# Substitutions in an antibody against an archaeal LAGLIDADG protein

The target is an archaeal protein containing a LAGLIDADG homing endonuclease domain: MKVKTKDIIWLAGLLEGEGCFMFTQSKKRGKPYPTIVLGMCDEDVIVRVSDIWDRTVCHRSNHWRTHVHGAVAISWMMTLYLLLGKRRRERIREIIKVWKETTYRIYGTRTMSKCHPDRVVVGFDMCQACYDSWRRAKKLLQKVG

The starting binder is an antibody Fv: VH: QVQLQESGPGLVKPSETLSLTCTVSGFSMSGYRYHWVRQAPGKGLEWLGVIDDDDDPSYNTPFTSRLTISVDTSKNQFSLKLSSVTAADTAVYYCARSYYYLIEHWGQGTLVTVSS VL: EIVLTQSPDFQSVTPKEKVTITCRASQSVGNRFHWYQQKPDQSPKLLIKHISVLQSGIPSRFSGSGSGTDFTLTINSLEAEDAATYYCQQGSGGLYTFGQGTKLEIK

Modelled complex:
Amino acid sequence: MKVKTKDIIWLAGLLEGEGCFMFTQSKKRGKPYPTIVLGMCDEDVIVRVSDIWDRTVCHRSNHWRTHVHGAVAISWMMTLYLLLGKRRRERIREIIKVWKETTYRIYGTRTMSKCHPDRVVVGFDMCQACYDSWRRAKKLLQKVG
Amino acid sequence: QVQLQESGPGLVKPSETLSLTCTVSGFSMSGYRYHWVRQAPGKGLEWLGVIDDDDDPSYNTPFTSRLTISVDTSKNQFSLKLSSVTAADTAVYYCARSYYYLIEHWGQGTLVTVSS
Amino acid sequence: EIVLTQSPDFQSVTPKEKVTITCRASQSVGNRFHWYQQKPDQSPKLLIKHISVLQSGIPSRFSGSGSGTDFTLTINSLEAEDAATYYCQQGSGGLYTFGQGTKLEIK
């Protein structure tokens, strides 16, 4: 099943109210990485988001949670950008700016990508395949705009 | 109360097209996905395909050339057509409803026999 | 294509005993992984969702666990009504896969 425009619009509205656009710290990675996280008591809402993101769910007590991170999170931020309010757009711009600066400073020469460490970086800390996915999402954002 | 009911011919000749309809009642079809799953006598469950309420199907790989699933939300129905059947297609055919990847409601199943 | 392989295919079990059924995926799967119970001449019934969450109305003697490629369904004290065939199922990328099934009989 492919992601539908109606799902992207629905997800944008949901994340405007209930989502968190952030950096996640990891001791293993040494640098923070971009994340979109959503947590709710409503199983059906989290399951629907997890389907759209093609991600797993986490369930603890009465709390359901799902997330995307890294290059995939950046791709989704670009896809959602023009559908979000000013505050979330500014937050996304901040996250993308930090991501780009980190990528270019560390991996501005030929280095291995973070998304697939066995592959060379071609842009934004991504291998060719993940970068192409990001470019496709960017085109969708421009069409919605 | 969610209900799914399979209907169609119980006997189909080899090389012809198997055609089944599932009627859904108790809910609007919007927001769910609709499956066909079959079970040959004495065998396990075999997922055939799924369709959403926007008529967007996905098929199990072996069936992509022979299988068509369609939906008619105005009639609360979705259907299966499996072309060029053989005796290997003899099975109980179930329709089912899922909320995304979670199949929760099943029809009672209908036996279709492929025989000369 | 992801293949789910269950073990055992068949087991004859004495009431009140603990039963363990395993399901192994050909590659790592997420937690869109579920267990179904099918009694003779009945449709399948959802038993456990998302690896370990019991569906409403399912007795607490059933439990699920696992991650990655290895998953387990456990029945801690088998009852006569648990005689059935059990299936694991996973979904991703718009596709769904069932294991081949594990048939439990009561001695």
């Amino acid at each position: 099943m492919k992601v539908k425009t109606k799902d992207i619009i629905w997800l944008a509205g949901l994340l405007e109210g209930e989502g968190c656009f952030m950096f996640t710290q990891s001791k293993k990675r040494g640098k923070p990485y971009p994340t979109i996280v959503l947590g709710m008591c409503d199983e059906d809402v989290i399951v629907r988001v997890s389907d759209i993101w093609d991600r797993t769910v986490c369930h603890r007590s009465n709390h359901w949670r799902t997330h995307v991170h890294g290059a995939v999170a950046i791709s989704w931020m670009m896809t959602l950008y023009l559908l979000l309010g000013k505050r979330r757009r500014e937050r996304i711009r901040e996250i993308i700016k930090v991501w780009k600066e980190t990528t270019y400073r560390i991996y501005g020469t030929r280095t291995m990508s973070k998304c697939h460490p066995d592959r060379v970086v071609v842009g934004f800390d991504m291998c060719q395949a993940c970068y192409d996915s990001w470019r496709r999402a960017k085109k969708l954002l421009q069409k919605v705009g | 109360q969610v209900q799914l009911q399979e209907s169609g011919p119980g006997l189909v000749k080899p090389s012809e097209t198997l055609s089944l309809t599932c009627t859904v009642s108790g809910f609007s079809m919007s927001g769910y996905r609709y499956h066909w799953v079959r079970q040959a006598p004495g065998k396990g469950l075999e997922w055939l395909g799924v369709i959403d309420d926007d008529d967007d199907p996905s098929y199990n790989t072996p069936f992509t050339s022979r299988l068509t699933i369609s939906v008619d939300t105005s009639k609360n129905q979705f259907s299966l057509k499996l072309s060029s059947v053989t005796a290997a297609d003899t099975a109980v055919y179930y329709c089912a409803r899922s909320y995304y990847y979670l199949i929760e409601h099943w029809g009672q199943g209908t036996l279709v026999t492929v025989s000369s | 294509e992801i293949v789910l392989t269950q073990s055992p295919d068949f087991q004859s079990v004495t009431p009140k005993e603990k039963v363990t059924i395993t399901c192994r995926a050909s590659q790592s799967v997420g937690n869109r992984f579920h267990w179904y119970q099918q009694k003779p001449d009945q449709s399948p019934k959802l038993l456990i969702k998302h690896i370990s969450v019991l569906q409403s109305g399912i007795p607490s003697r059933f439990s699920g666990s696992g991650s990655g490629t290895d998953f387990t369904l456990t029945i801690n004290s088998l009852e006569a009504e648990d005689a059935a065939t059990y299936y694991c199922q996973q979904g991703s990328g718009g596709l769904y896969t069932f294991g081949q099934g594990t048939k439990l009989e009561i001695k």

HC and LC mark the antibody's heavy and light chains, each numbered sequentially. All structures and outcomes here come from computation, and none has been measured at the bench.

The target site has a basic patch near the N-terminus, where Met1 adjoins Lys2, Lys4 and Lys6. It also includes a largely acidic helix bearing Glu43, Asp44, Val47, Arg48, Ser50 and Asp51, a loop from Asp54 to Val57, and strand residues such as His59 and Trp64. Initially, CDR-H2 faces the lysines, CDR-H3 meets the helix, and the LC spans helix, loop and strand.

## HC Y99W

Problem: HC Tyr99, in CDR-H3, rests against target Asp44 and hydrogen-bonds to its backbone. What happens with tryptophan here?

Solution: The mutant scores far above the starting design and becomes the baseline. HC Trp99 keeps both interactions and also reaches target Val47. The pose shifts, bringing HC Tyr101 against target Val47, LC Val53 against target Trp64, and LC His50 into a hydrogen bond with target Glu43. The larger ring probably covers more nonpolar surface and seats both chains better.

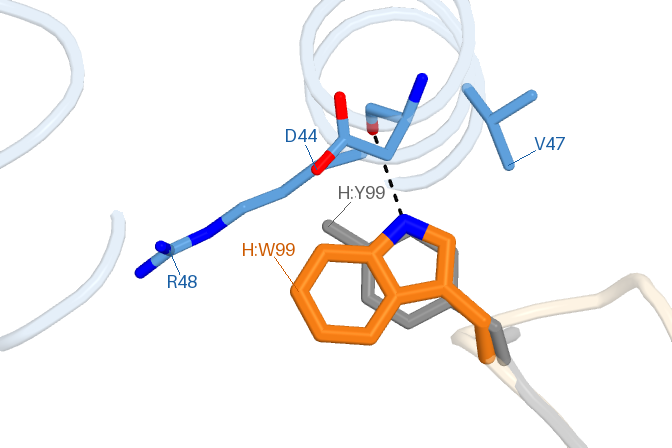
HC Y99W beside target Asp44, Val47 and Arg48, with the old side chain gray, the new one orange and target residues blue. Each close-up shows one of several predicted models, with close polar atoms joined by dashes; the text follows the consensus of the predictions, so the two can differ.

## LC R32K

Problem: LC Arg32, in CDR-L1, forms salt bridges with target Asp51 and Asp54 and a hydrogen bond to the target's Ser50 backbone. How does lysine compare?

Solution: It scores about level with the baseline, so arginine stays. Lysine keeps the backbone bond but neither salt bridge. LC Asn31 also loses its packing against target Thr56, and LC His50 its bond to target Glu43. These interactions apparently add little overall.

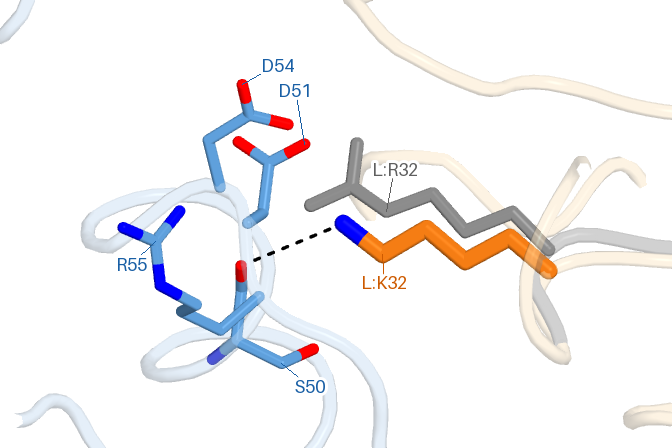
LC R32K with target Ser50, Asp51, Asp54 and Arg55.

## HC Y100G

Problem: HC Tyr100, in CDR-H3, lies against target Arg48 and Asp51 and hydrogen-bonds to that arginine. What does glycine do in its place?

Solution: The substitution is predicted to destabilize the complex greatly and is dropped. The antibody cannot be placed reliably, so its new contacts are unknown. Losing the ring and hydroxyl plausibly removes an anchor, and glycine may also loosen the loop.

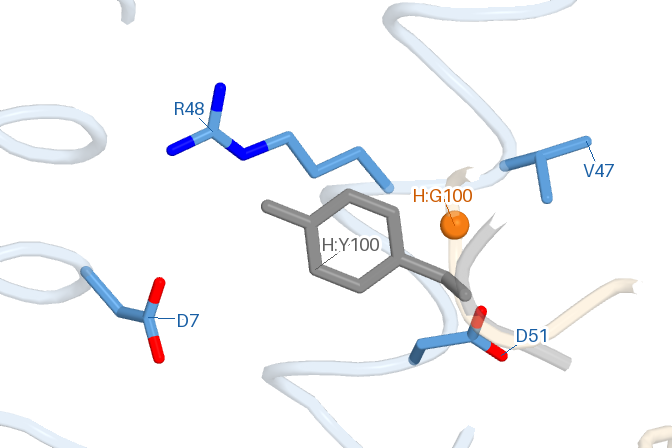
HC Y100G with target Asp7, Val47, Arg48 and Asp51.

## HC D52V

Problem: HC Asp52, in CDR-H2, touches target Met1 and pairs with target Lys4. How does nonpolar valine fare?

Solution: This mutant scores far below the baseline, and aspartate stays. Valine only grazes the lysine. The likely cost is the lost salt bridge, along with the packing against the methionine.

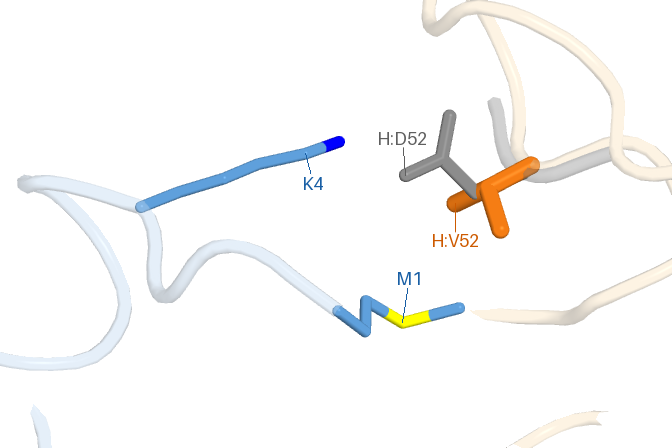
HC D52V near target Met1 and Lys4.

## HC P57T

Problem: HC Pro57, in CDR-H2, has no consistent contact with the target. What follows from substituting threonine?

Solution: Threonine is predicted to stabilize the complex and joins HC Y99W in the baseline. It merely brushes target Met1, but neighboring HC Asp56 gains a hydrogen bond to the backbone of target Lys2. The benefit is probably indirect: removing proline's constraint may let the loop settle against the N-terminus.

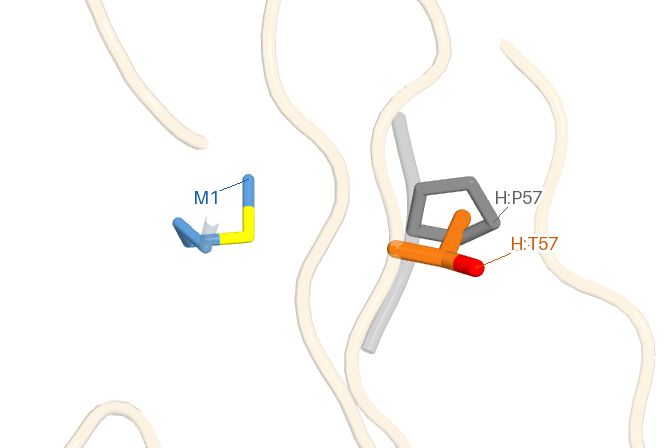
HC P57T near target Met1.

## HC D56W

Problem: HC Asp56, in CDR-H2, contacts target Met1, bonds to the target's Lys2 backbone and forms a salt bridge with target Lys4. What is the effect of tryptophan?

Solution: The mutant scores below the baseline and is set aside. Tryptophan still lies against target Met1 but makes neither polar interaction, and HC Asp52 loses its contact with that methionine. Nonpolar bulk seems a poor exchange for the aspartate's bonds.

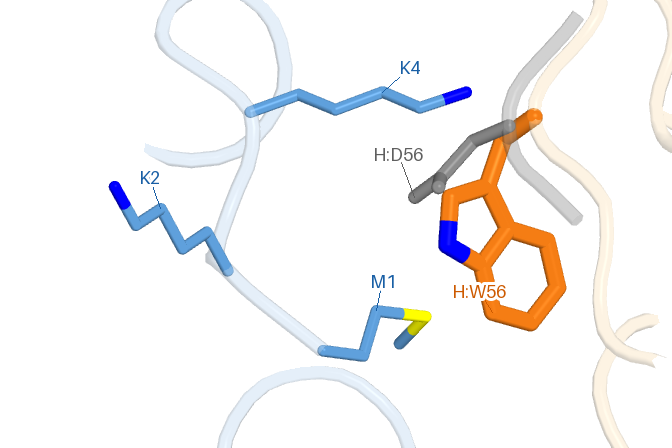
HC D56W with target Met1, Lys2 and Lys4.

## HC Y101R

Problem: HC Tyr101, in CDR-H3, sits against target Val47 and Asp51. How does arginine suit this part of the helix?

Solution: Arginine is predicted to destabilize the complex, so tyrosine stays. The new side chain still touches target Asp51 and forms salt bridges with it and target Asp54, but leaves target Val47. Charged groups must shed water to pair, so the bridges may not repay the lost aromatic packing.

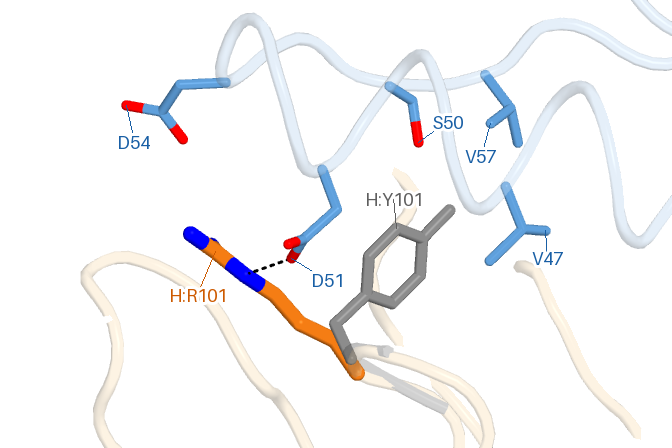
HC Y101R with target Val47, Ser50, Asp51, Asp54 and Val57.

## LC G93D

Problem: LC Gly93, in CDR-L3, makes no lasting target contact. What does adding an aspartate do?

Solution: Predicted stability is essentially unchanged, and the baseline keeps glycine. Aspartate finds no regular partner either, although HC Asp56 now leans on target Lys2. The position probably lies too far from the target for this charge to matter.

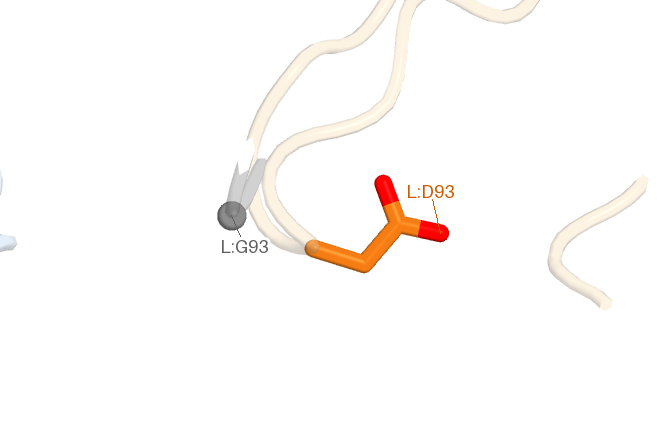
LC G93D, with the old binder overlaid on the new pose and no target residue near enough to draw.

## HC D56P

Problem: HC Asp56 engages target Met1, the Lys2 backbone and the Lys4 charge. What if it becomes proline?

Solution: The mutant scores far below the baseline and is discarded. Proline only skims target Lys2, and nearby contacts rearrange. HC Asp52 leaves target Met1, HC Asp54 takes over target Lys6 from HC Asp53, and HC Asp55 pairs with target Lys4. Farther away, HC Tyr101 gains a hydrogen bond to target Ser50. Beyond removing the aspartate's bonds, proline may distort the loop, which would explain a larger penalty than tryptophan's.

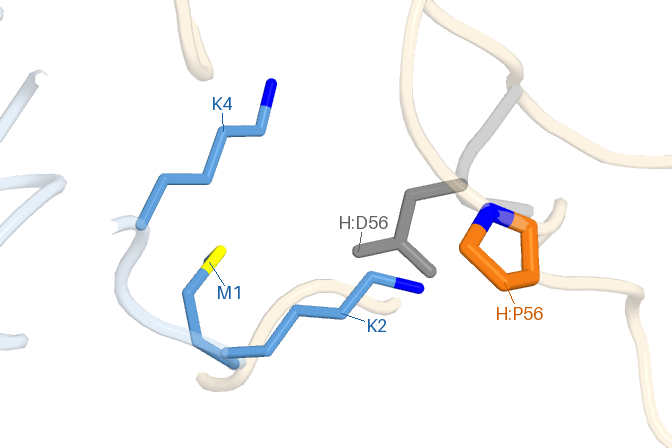
HC D56P with target Met1, Lys2 and Lys4.

## HC I51L

Problem: HC Ile51, in CDR-H2, makes only glancing contact with target Met1. How does its isomer leucine compare?

Solution: Leucine scores below the baseline, so isoleucine remains. The new residue has no persistent target contact, and HC Asp56 loses both its packing against target Met1 and its bond to the target's Lys2 backbone. HC Asp54 gains contacts with target Lys4 and Lys6, evidently without compensating. Isoleucine's shape may help position the loop.

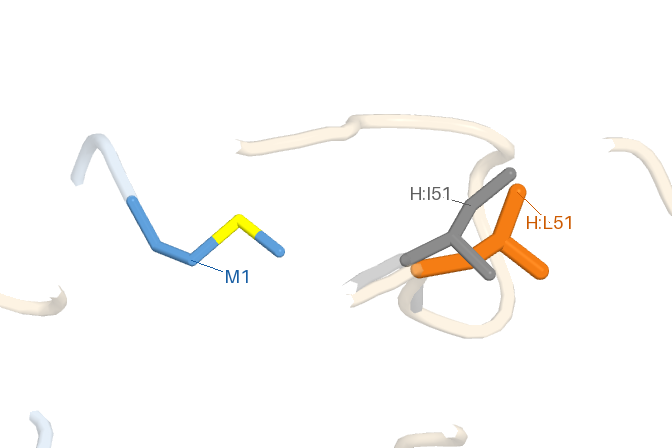
HC I51L near target Met1.

## HC D56F

Problem: HC Asp56 touches target Met1 and makes polar links to target Lys2 and Lys4. Where does phenylalanine rank?

Solution: It is predicted to destabilize the complex and is not kept. The ring lies along target Lys4, and HC Asp54 gains a salt bridge to target Lys6. Like tryptophan and proline, phenylalanine gives up both polar links, which is the likely shared cost.

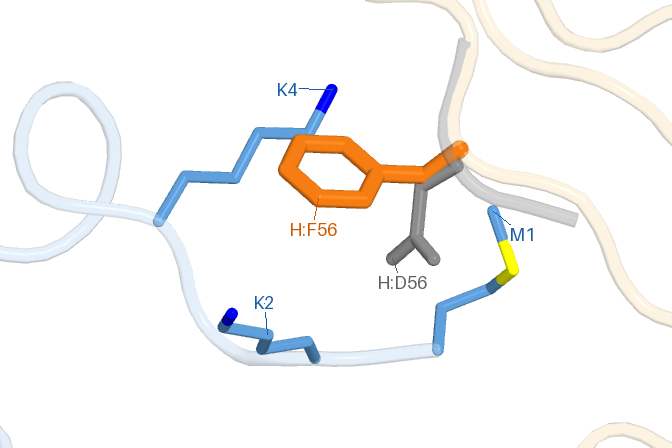
HC D56F with target Met1, Lys2 and Lys4.

## LC R32G

Problem: In the current baseline, LC Arg32 bonds to the target's Ser50 backbone and pairs with target Asp54. What happens when glycine replaces it?

Solution: The two designs score about the same, and the baseline stands. Glycine lightly touches target Thr56, whose backbone now bonds to that of LC Gly30. HC Asp54 pairs with target Lys6, and HC Tyr101 bonds to target Ser50. Meanwhile, LC Asn31 lets go of target Val57, and HC Asp56 loses its bridge to target Lys4. Gains may offset losses, and the arginine again looks dispensable.

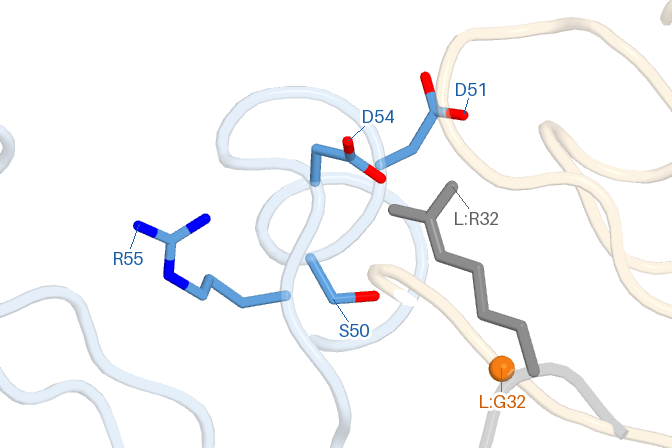
LC R32G with target Ser50, Asp51, Asp54 and Arg55.

## HC Y100N

Problem: HC Tyr100 covers target Arg48 and Asp51 and hydrogen-bonds to the former. How does the smaller, polar asparagine perform?

Solution: A large destabilization is predicted, so tyrosine stays. No dependable arrangement of the complex emerges. Taken with the glycine mutant, this suggests that a hydrogen-bonding group is not enough without tyrosine's reach and aromatic surface.

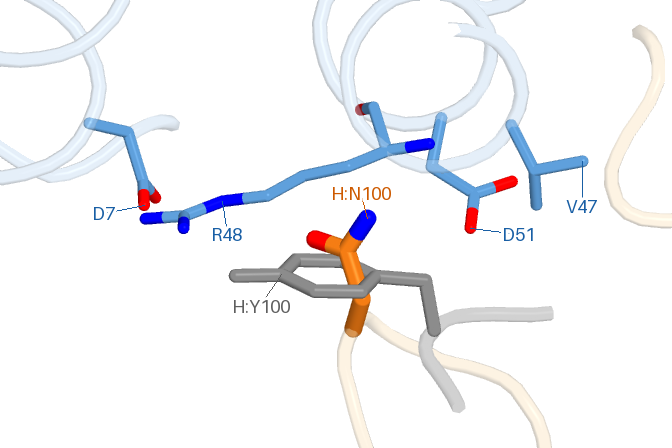
HC Y100N with target Asp7, Val47, Arg48 and Asp51.

## HC D54E

Problem: HC Asp54, in CDR-H2, forms a salt bridge with target Lys4. What comes of lengthening it to glutamate?

Solution: The mutant roughly ties with the baseline and is not carried forward. Glutamate rests against target Lys4 and pairs with target Lys6, while HC Asp56 adds packing against target Lys2. One lysine partner appears to serve about as well as the other.

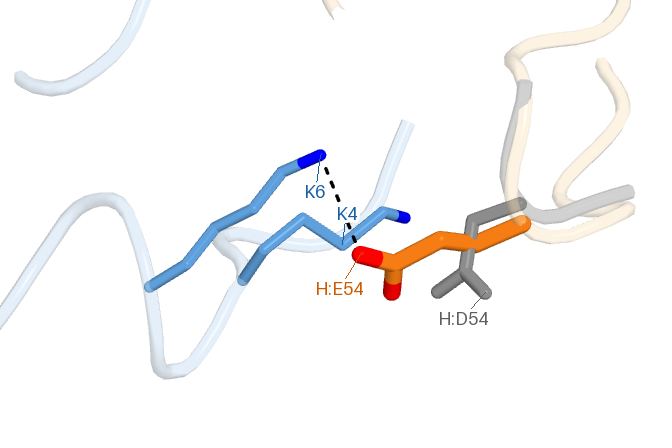
HC D54E near target Lys4 and Lys6.

## LC N31F

Problem: LC Asn31, in CDR-L1, lies against target Thr56 and Val57 and hydrogen-bonds to the latter's backbone. What does phenylalanine do here?

Solution: Predicted stability holds about steady, and asparagine is retained. Of those contacts, the ring keeps only the packing against target Val57, while HC Asp56 gains packing against target Lys2. Nonpolar contact with the valine may balance the lost hydrogen bond.

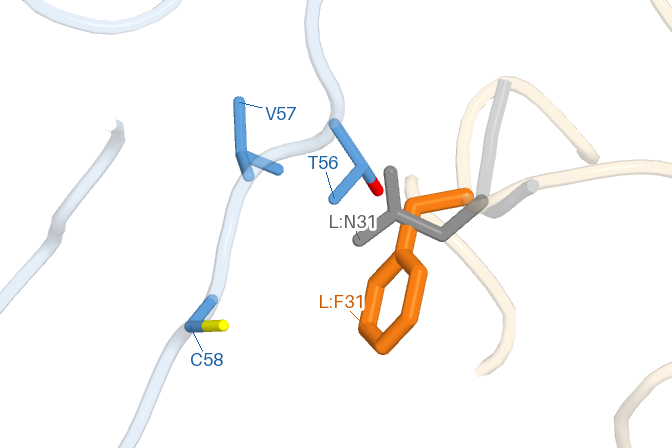
LC N31F with target Thr56, Val57 and Cys58.

## What the target wants from a binder

The best design carries HC Y99W and HC P57T and scores far above the start: VH: QVQLQESGPGLVKPSETLSLTCTVSGFSMSGYRYHWVRQAPGKGLEWLGVIDDDDDTSYNTPFTSRLTISVDTSKNQFSLKLSSVTAADTAVYYCARSWYYLIEHWGQGTLVTVSS VL: EIVLTQSPDFQSVTPKEKVTITCRASQSVGNRFHWYQQKPDQSPKLLIKHISVLQSGIPSRFSGSGSGTDFTLTINSLEAEDAATYYCQQGSGGLYTFGQGTKLEIK

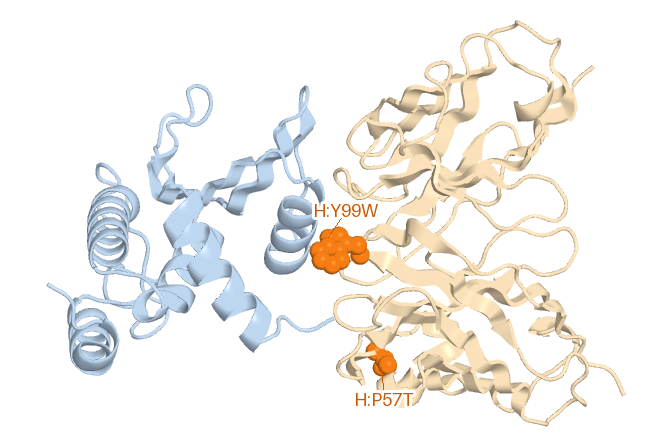
The final complex, with the target pale blue, the binder pale orange, and the HC Y99W and P57T side chains as orange spheres.

The predictions favor an aromatic CDR-H3 against the target helix. In the confidently modelled final interface, HC Trp99 covers target Asp44, Val47 and Arg48, HC Tyr100 meets target Arg48 and Asp51, and HC Tyr101 meets target Val47 and Asp51. Small residues at HC 100 are strongly disfavored, and arginine at HC 101 falls short despite the nearby acids.

At the target's basic N-terminus, they favor an acidic CDR-H2, particularly HC Asp52 and Asp56, with HC Ile51 and Thr57 probably supporting the loop's shape. They argue against leucine at HC 51, valine at HC 52, and aromatics or especially proline at HC 56.

HC 54 accepts either acid, and LC 31, 32 and 93 tolerate the substitutions tried. Across this site, the predictions favor preserving the aromatic packing and the well-placed acids over simply adding salt bridges.